Mutating a nanobody against a cyanobacterial transposase family protein

The surface covered by the binder combined helices and loops, with aromatic and aliphatic side chains lying among charged ones. It belonged to a transposase family protein from Cyanophyceae, of which the sequence used here may be a single domain.

Target sequence: MTYEQVKSLKSEDFKRLCGVRPDTFNEMLEVVRSLHRTKQKTGRPGKLSLEDQLLMTLEYWREYRTYFHIGQSWGVNESTAYRIIRKIEDTLTKSAYLLFFG

Starting binder, a nanobody (VHH) of 121 residues: QVQLVETGGGLVQPGGSLRLSCTASGFPFRLFNMNWVRQAPGKGLEWLSSIHWFFGTTTYADSVKGRFTISRDNAKNTLYLQMNSLQPDDTAVYFCARNPRFSPHSELDYWGQGTQVTVSS

Predicted structure:
């Protein structure tokens, strides 16, 4: 389920589908954006947005079993899903955000 | 030098309660899913409960659901198991154990030494 499909949901429904409240999602997204602005200024057509990449990572964290299944769900190959999820995880786990979250 | 150290085991009467603690060191505890597992005398390992590092969701084996409660305190690097309504067949060595950070498998990569719980009159 893409960000465009979920962005207008009520807070409780957003949490049920995405695993976090919209405010939490936006905080995580800002951390990701701050580190990726120097690398992805072009905004290439057809690529998953950073919002979708974060949603994919949250889906993986919620006990999805394989990168293959995530890839099928998002229309990307397994290696692309792996690379995206590892990138987002590394960004969030190494940032100060997760030291204060929880 | 990952370490997990369980405390709080002991002898308790049937119907009693115990709270186990597991203190973690050598890794960033708050970033890992954590588990409780037990081994009764002469039996194999039985998974009891897990708690998710990010979402805080908990899961339980049917054998302990409603009686045991897993929790964590990330500020103290400590995992807890509150055990209520203990019965003699809860007698076992209780282990805390960690999931690998980057694997969705339920396999557990580091274990504590265990703490003995004995339920007997």

Residues were numbered sequentially along each chain, not by an antibody scheme. Every structure and effect on binding was computed, so each is presumably a fair estimate but none was measured. Each mutant was made from the best design so far, called the baseline, and compared with it. The starting design could not be placed reliably on the target.

The first mutation, F55L in the binder's CDR2, counted as a predicted downgrade to binding. Leucine kept the position hydrophobic but removed the aromatic ring. Neither design had a trustworthy pose, so no contact could explain the difference, and F55 stayed.

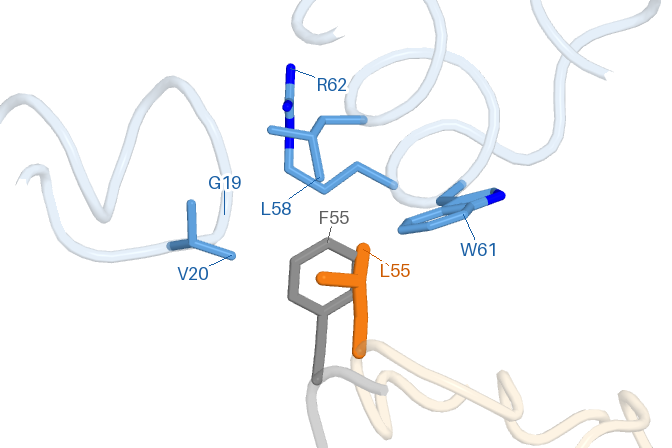
F55L with target G19, V20, L58, W61 and R62, showing the old side chain in gray, the new one in orange and the target's residues in blue. These views use one predicted model apiece and draw its polar contacts as dashes; only those that persist from model to model count as bonds in the text.

When F55E was put into the binder, predicted affinity for the target fell. A negative charge replaced a nonpolar ring, which is generally costly if the position has to be buried. With the pose still uncertain, that remained a conjecture, and the mutation was dropped.

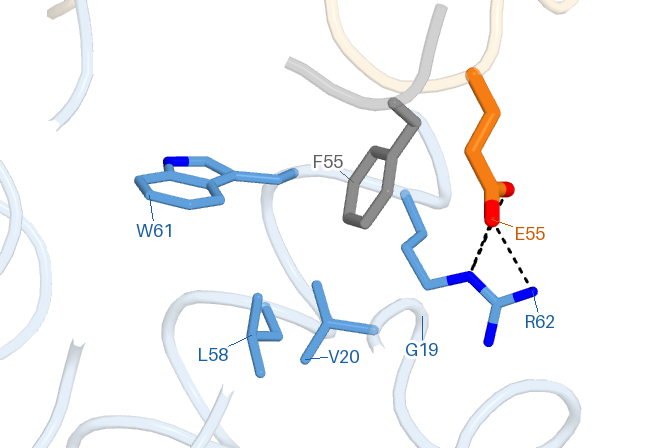
F55E, drawn with target G19, V20, L58, W61 and R62.

Next came R101Y in CDR3, which lowered the modelled affinity relative to the baseline. It exchanged a flexible, positively charged side chain for a neutral aromatic one. No dependable interface was available to interpret the result, and the binder kept R101.

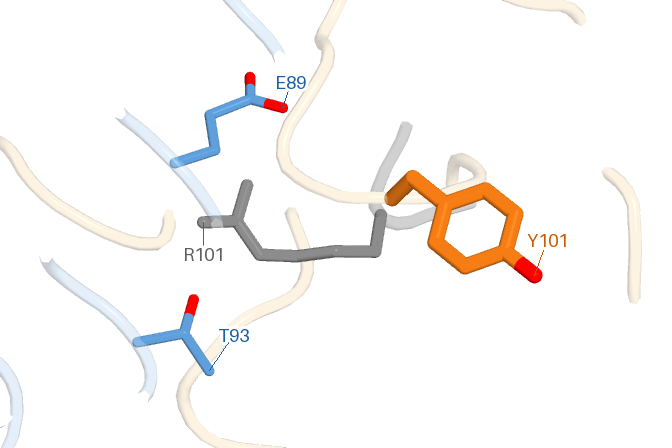
R101Y, drawn with target E89 and T93.

Predicted engagement of the target by the F54I mutant waned. Isoleucine put a smaller, branched hydrocarbon at this CDR2 position, so hydrophobicity alone seemed insufficient there. The binder's placement was too doubtful to say more, and F54 was retained.

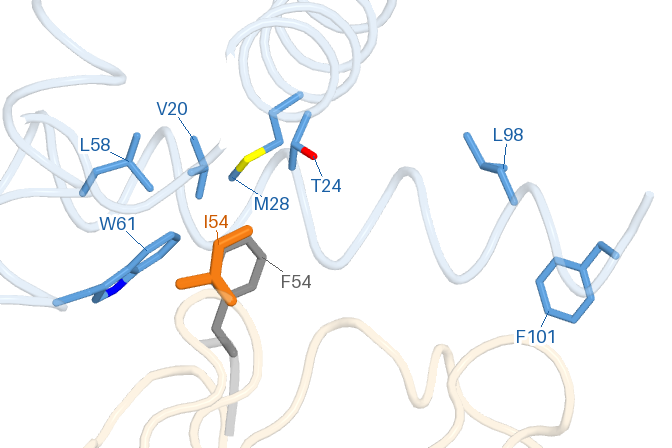
F54I among target V20, M28, L58, W61, L98 and F101.

For P104D in CDR3, the affinity prediction was a decline from the baseline. Aspartate added a charge and released the restraint that proline places on a loop's backbone. Either could have mattered, but without a settled pose they could not be told apart. Proline stayed.

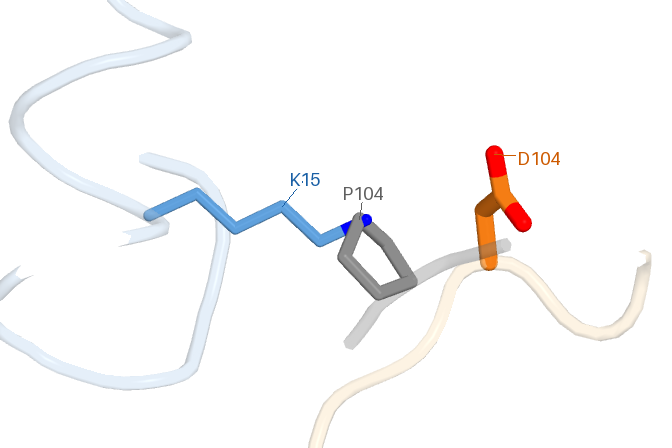
P104D with target K15, the old binder laid onto the new pose.

The complex with the binder bearing W53V, in CDR2, was predicted to be looser than with the baseline. Valine replaced a broad, flat indole with a short, branched side chain. Contacts were unreliable both before and after, and the mutant was set aside.

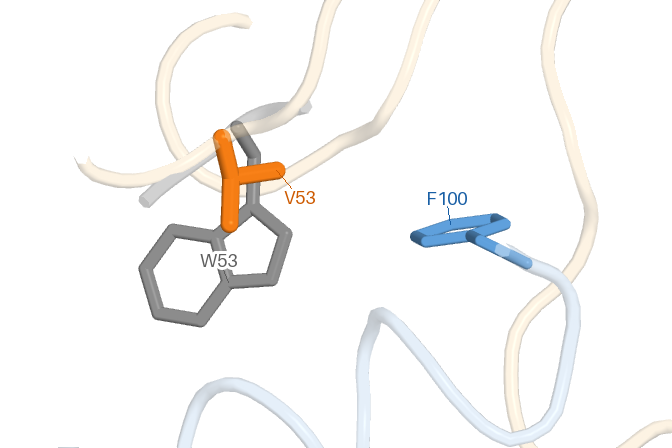
W53V with target F100, the old binder superimposed on the new pose.

F55H amounted to a downgrade in computed binding. Histidine preserved a flat ring in CDR2, though a smaller and more polar one, which suggested that a ring alone was not enough at position 55. The pose remained unresolved and the baseline stood.

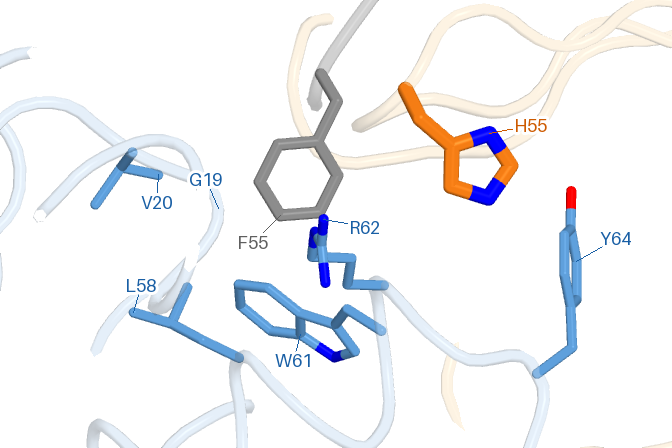
F55H, shown with target G19, V20, L58, W61, R62 and Y64.

With F54L in the binder, the expected affinity dropped. Leucine branches farther from the backbone than isoleucine, yet it too failed to stand in for phenylalanine. Ring shape or size may have mattered, although no credible pose supported the idea. F54 stayed.

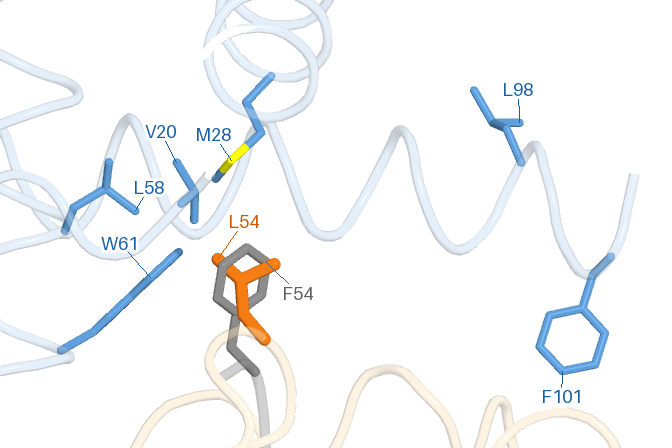
F54L among target V20, M28, L58, W61, L98 and F101.

Relative to the baseline, F55W lowered the predicted affinity. Tryptophan offered more aromatic surface, so the earlier losses at this position were probably not just a matter of too little bulk. Again there was no secure placement to inspect, and the mutation was discarded.

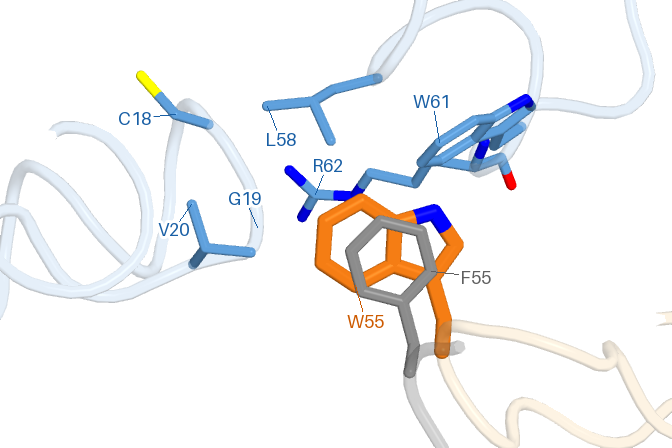
F55W, shown with target C18, G19, V20, L58, W61 and R62.

Modelled engagement of the target weakened in the W53I mutant. Like valine, isoleucine is nonaromatic and branches next to the backbone, and either feature might have suited this part of CDR2 poorly. Its contacts could not be established, and the baseline was unchanged.

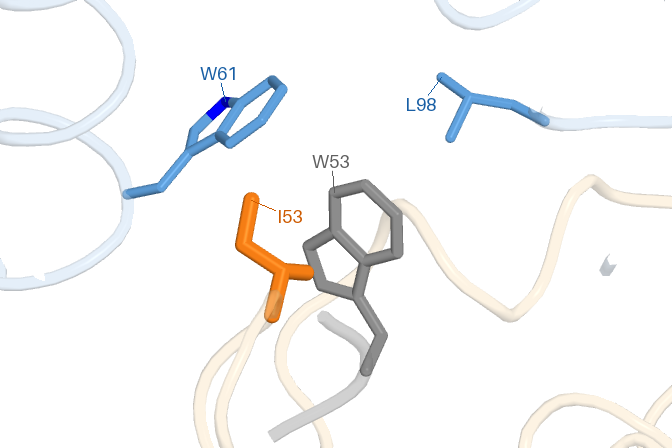
W53I, drawn with target W61 and L98.

The affinity estimate for F54H showed a decline from the baseline. A polar ring thus joined the aliphatic side chains in falling short at position 54, consistent with a preference for a nonpolar aromatic. That inference rested on uncertain poses, and phenylalanine was kept.

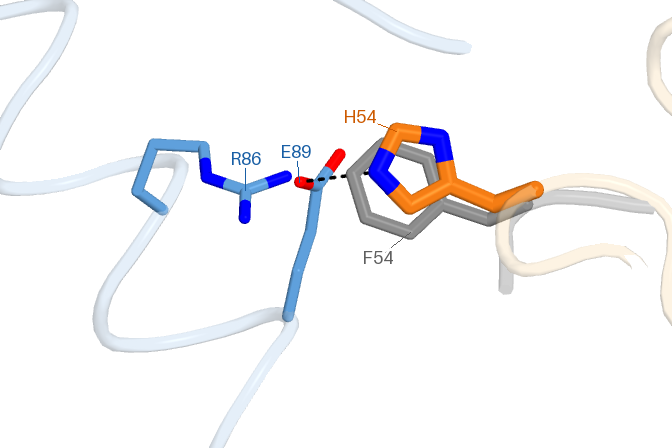
F54H with target R86 and E89, the old binder overlaid on the new pose.

With R30K in CDR1, the modelled complex was likely looser than the baseline's. Lysine conserved the positive charge but gave up arginine's flat guanidinium group and some of its capacity for hydrogen bonding. The ill-defined interface offered no explanation, and the binder retained R30.

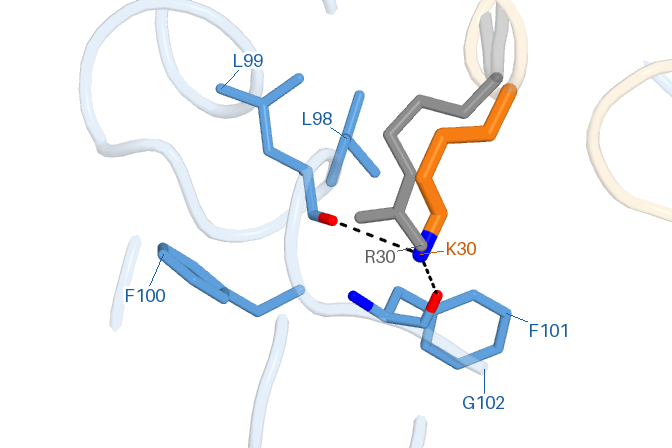
R30K, shown with target L98, L99, F100, F101 and G102.

F55V registered as a predicted downgrade to binding. Valine removed the ring and much of the side chain's reach, and the pose stayed indeterminate. Phenylalanine remained at position 55, having outranked aliphatic, acidic, polar and larger aromatic replacements.

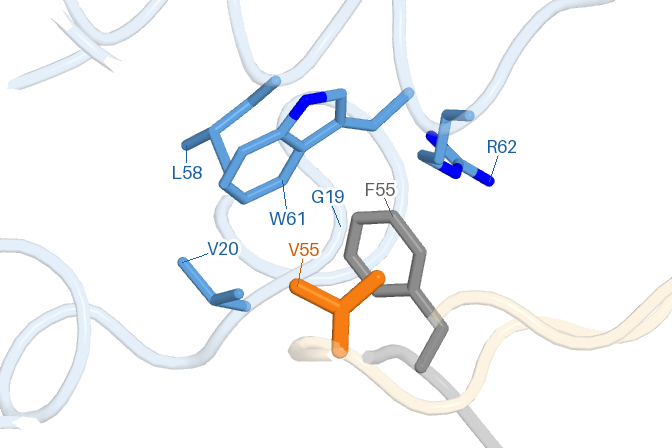
F55V, drawn with target G19, V20, L58, W61 and R62.

When W53F went into CDR2, predicted affinity for the target rose. Whereas the tryptophan design had lacked a reliable placement, this mutant had an interpretable pose, with binder F53 resting against target W61. Since valine and isoleucine had both done worse than tryptophan, shrinking the residue was not sufficient. A compact aromatic ring plausibly fitted better while still offering a flat face to the target's indole. W53F was carried forward as the new baseline.

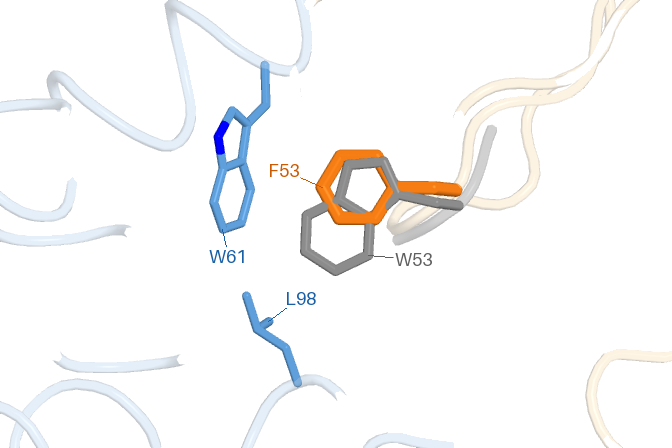
W53F, shown with target W61 and L98.

Against that baseline, F53M lowered the computed affinity by a large margin. Phenylalanine had packed against target W61, but with methionine the binder could no longer be placed with confidence. A flexible hydrophobic chain apparently could not do the work of a rigid ring, in keeping with the other nonaromatic residues tried here. F53 was retained.

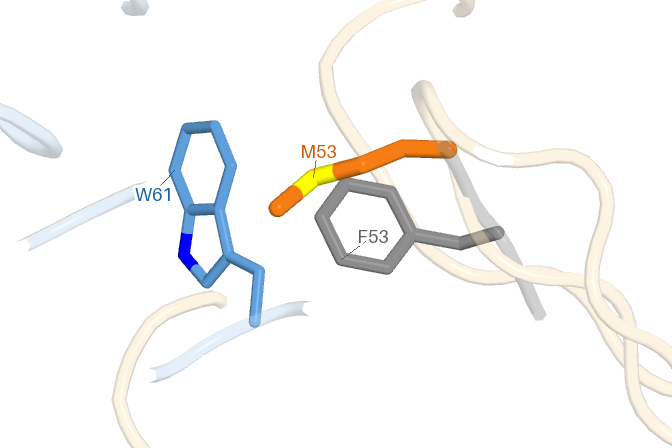
F53M, drawn with target W61.

Predicted engagement of the target by the H52N mutant intensified. In CDR2, histidine had hydrogen bonded to the backbone of target W61 and also packed against that residue. Asparagine kept the hydrogen bond without the packing. Perhaps the smaller amide satisfied the backbone with less crowding beside binder F53, but the contacts alone did not explain the gain. H52N joined W53F in the baseline.

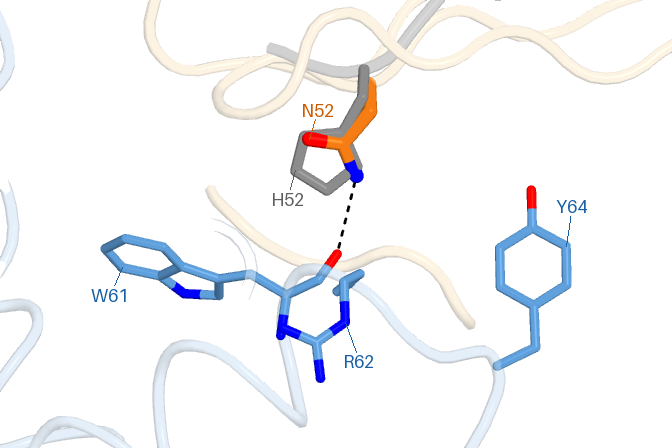
H52N, shown with target W61, R62 and Y64.

For P28L in CDR1, the affinity prediction was an improvement over the baseline. Proline had only grazed target L99, whereas leucine packed against it, presumably because the longer hydrophobic side chain could reach this nonpolar partner. Elsewhere, binder R30 lost its hydrogen bond to the backbone of target L99. The added packing, or the freer loop backbone, appeared to outweigh that loss, and P28L was kept.

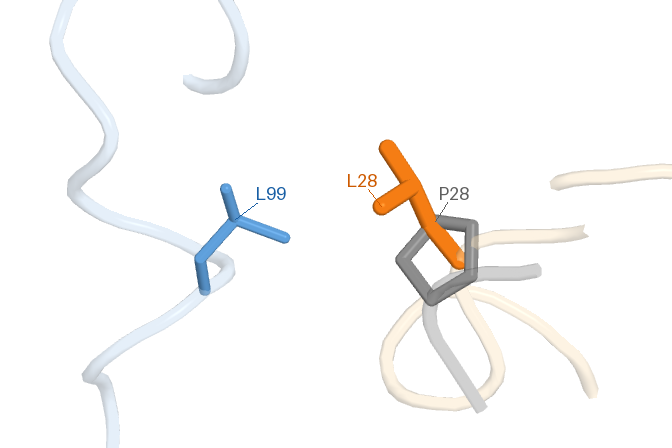
P28L, drawn with target L99.

The best design overall was P28L/H52N/W53F. Its predicted binding was far better than that of the starting design, although confidence in its interface was only moderate.

Final sequence: QVQLVETGGGLVQPGGSLRLSCTASGFLFRLFNMNWVRQAPGKGLEWLSSINFFFGTTTYADSVKGRFTISRDNAKNTLYLQMNSLQPDDTAVYFCARNPRFSPHSELDYWGQGTQVTVSS

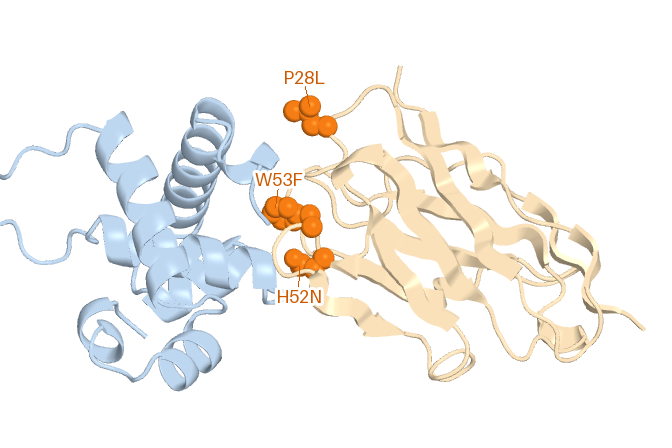
The whole final complex, with the target in pale blue, the binder in pale orange and the side chains of P28L/H52N/W53F as orange spheres.

Taken together, the predictions favored a binder that gathered nonpolar rings around target W61, mainly from CDR2. Binder F53 lay against W61 itself. Binder F54 covered a hydrophobic patch of target V20, M28, L58, W61, L98 and F101, while binder F55 met target G19, L58, W61 and R62. Phenylalanine was the preferred residue among those tried at all three positions, though the alternatives at 54 and 55 were compared only while the pose was uncertain. Beside them, position 52 did better with a small amide that could still hydrogen bond to the backbone of target W61.

CDR1 extended the nonpolar contact, with binder L28 on target L99 and binder L31 on target L98 and L99. Binder R30 lay along target L99 and F101 and hydrogen bonded to the latter's backbone. In CDR3, binder F102 packed against target W61, E89 and L98, binder P104 against target Y60 and Y64, and binder H105 against target T66. Binder positions 31, 102 and 105 were never varied, so their preferences remained unknown. Binder R101 sat near the like charge of target R86, a possible liability, yet tyrosine, the only replacement tried, had ranked worse in the starting design.

For this target, the predictions therefore favored leucine at binder position 28, asparagine at 52 and phenylalanines at 53 through 55, with R30 and P104 left in place. They argued against aliphatic or flexible substitutes for those rings, the bulkier tryptophan at 53 or 55, histidine at 54 or 55, lysine at 30, and acidic side chains at 55 or 104.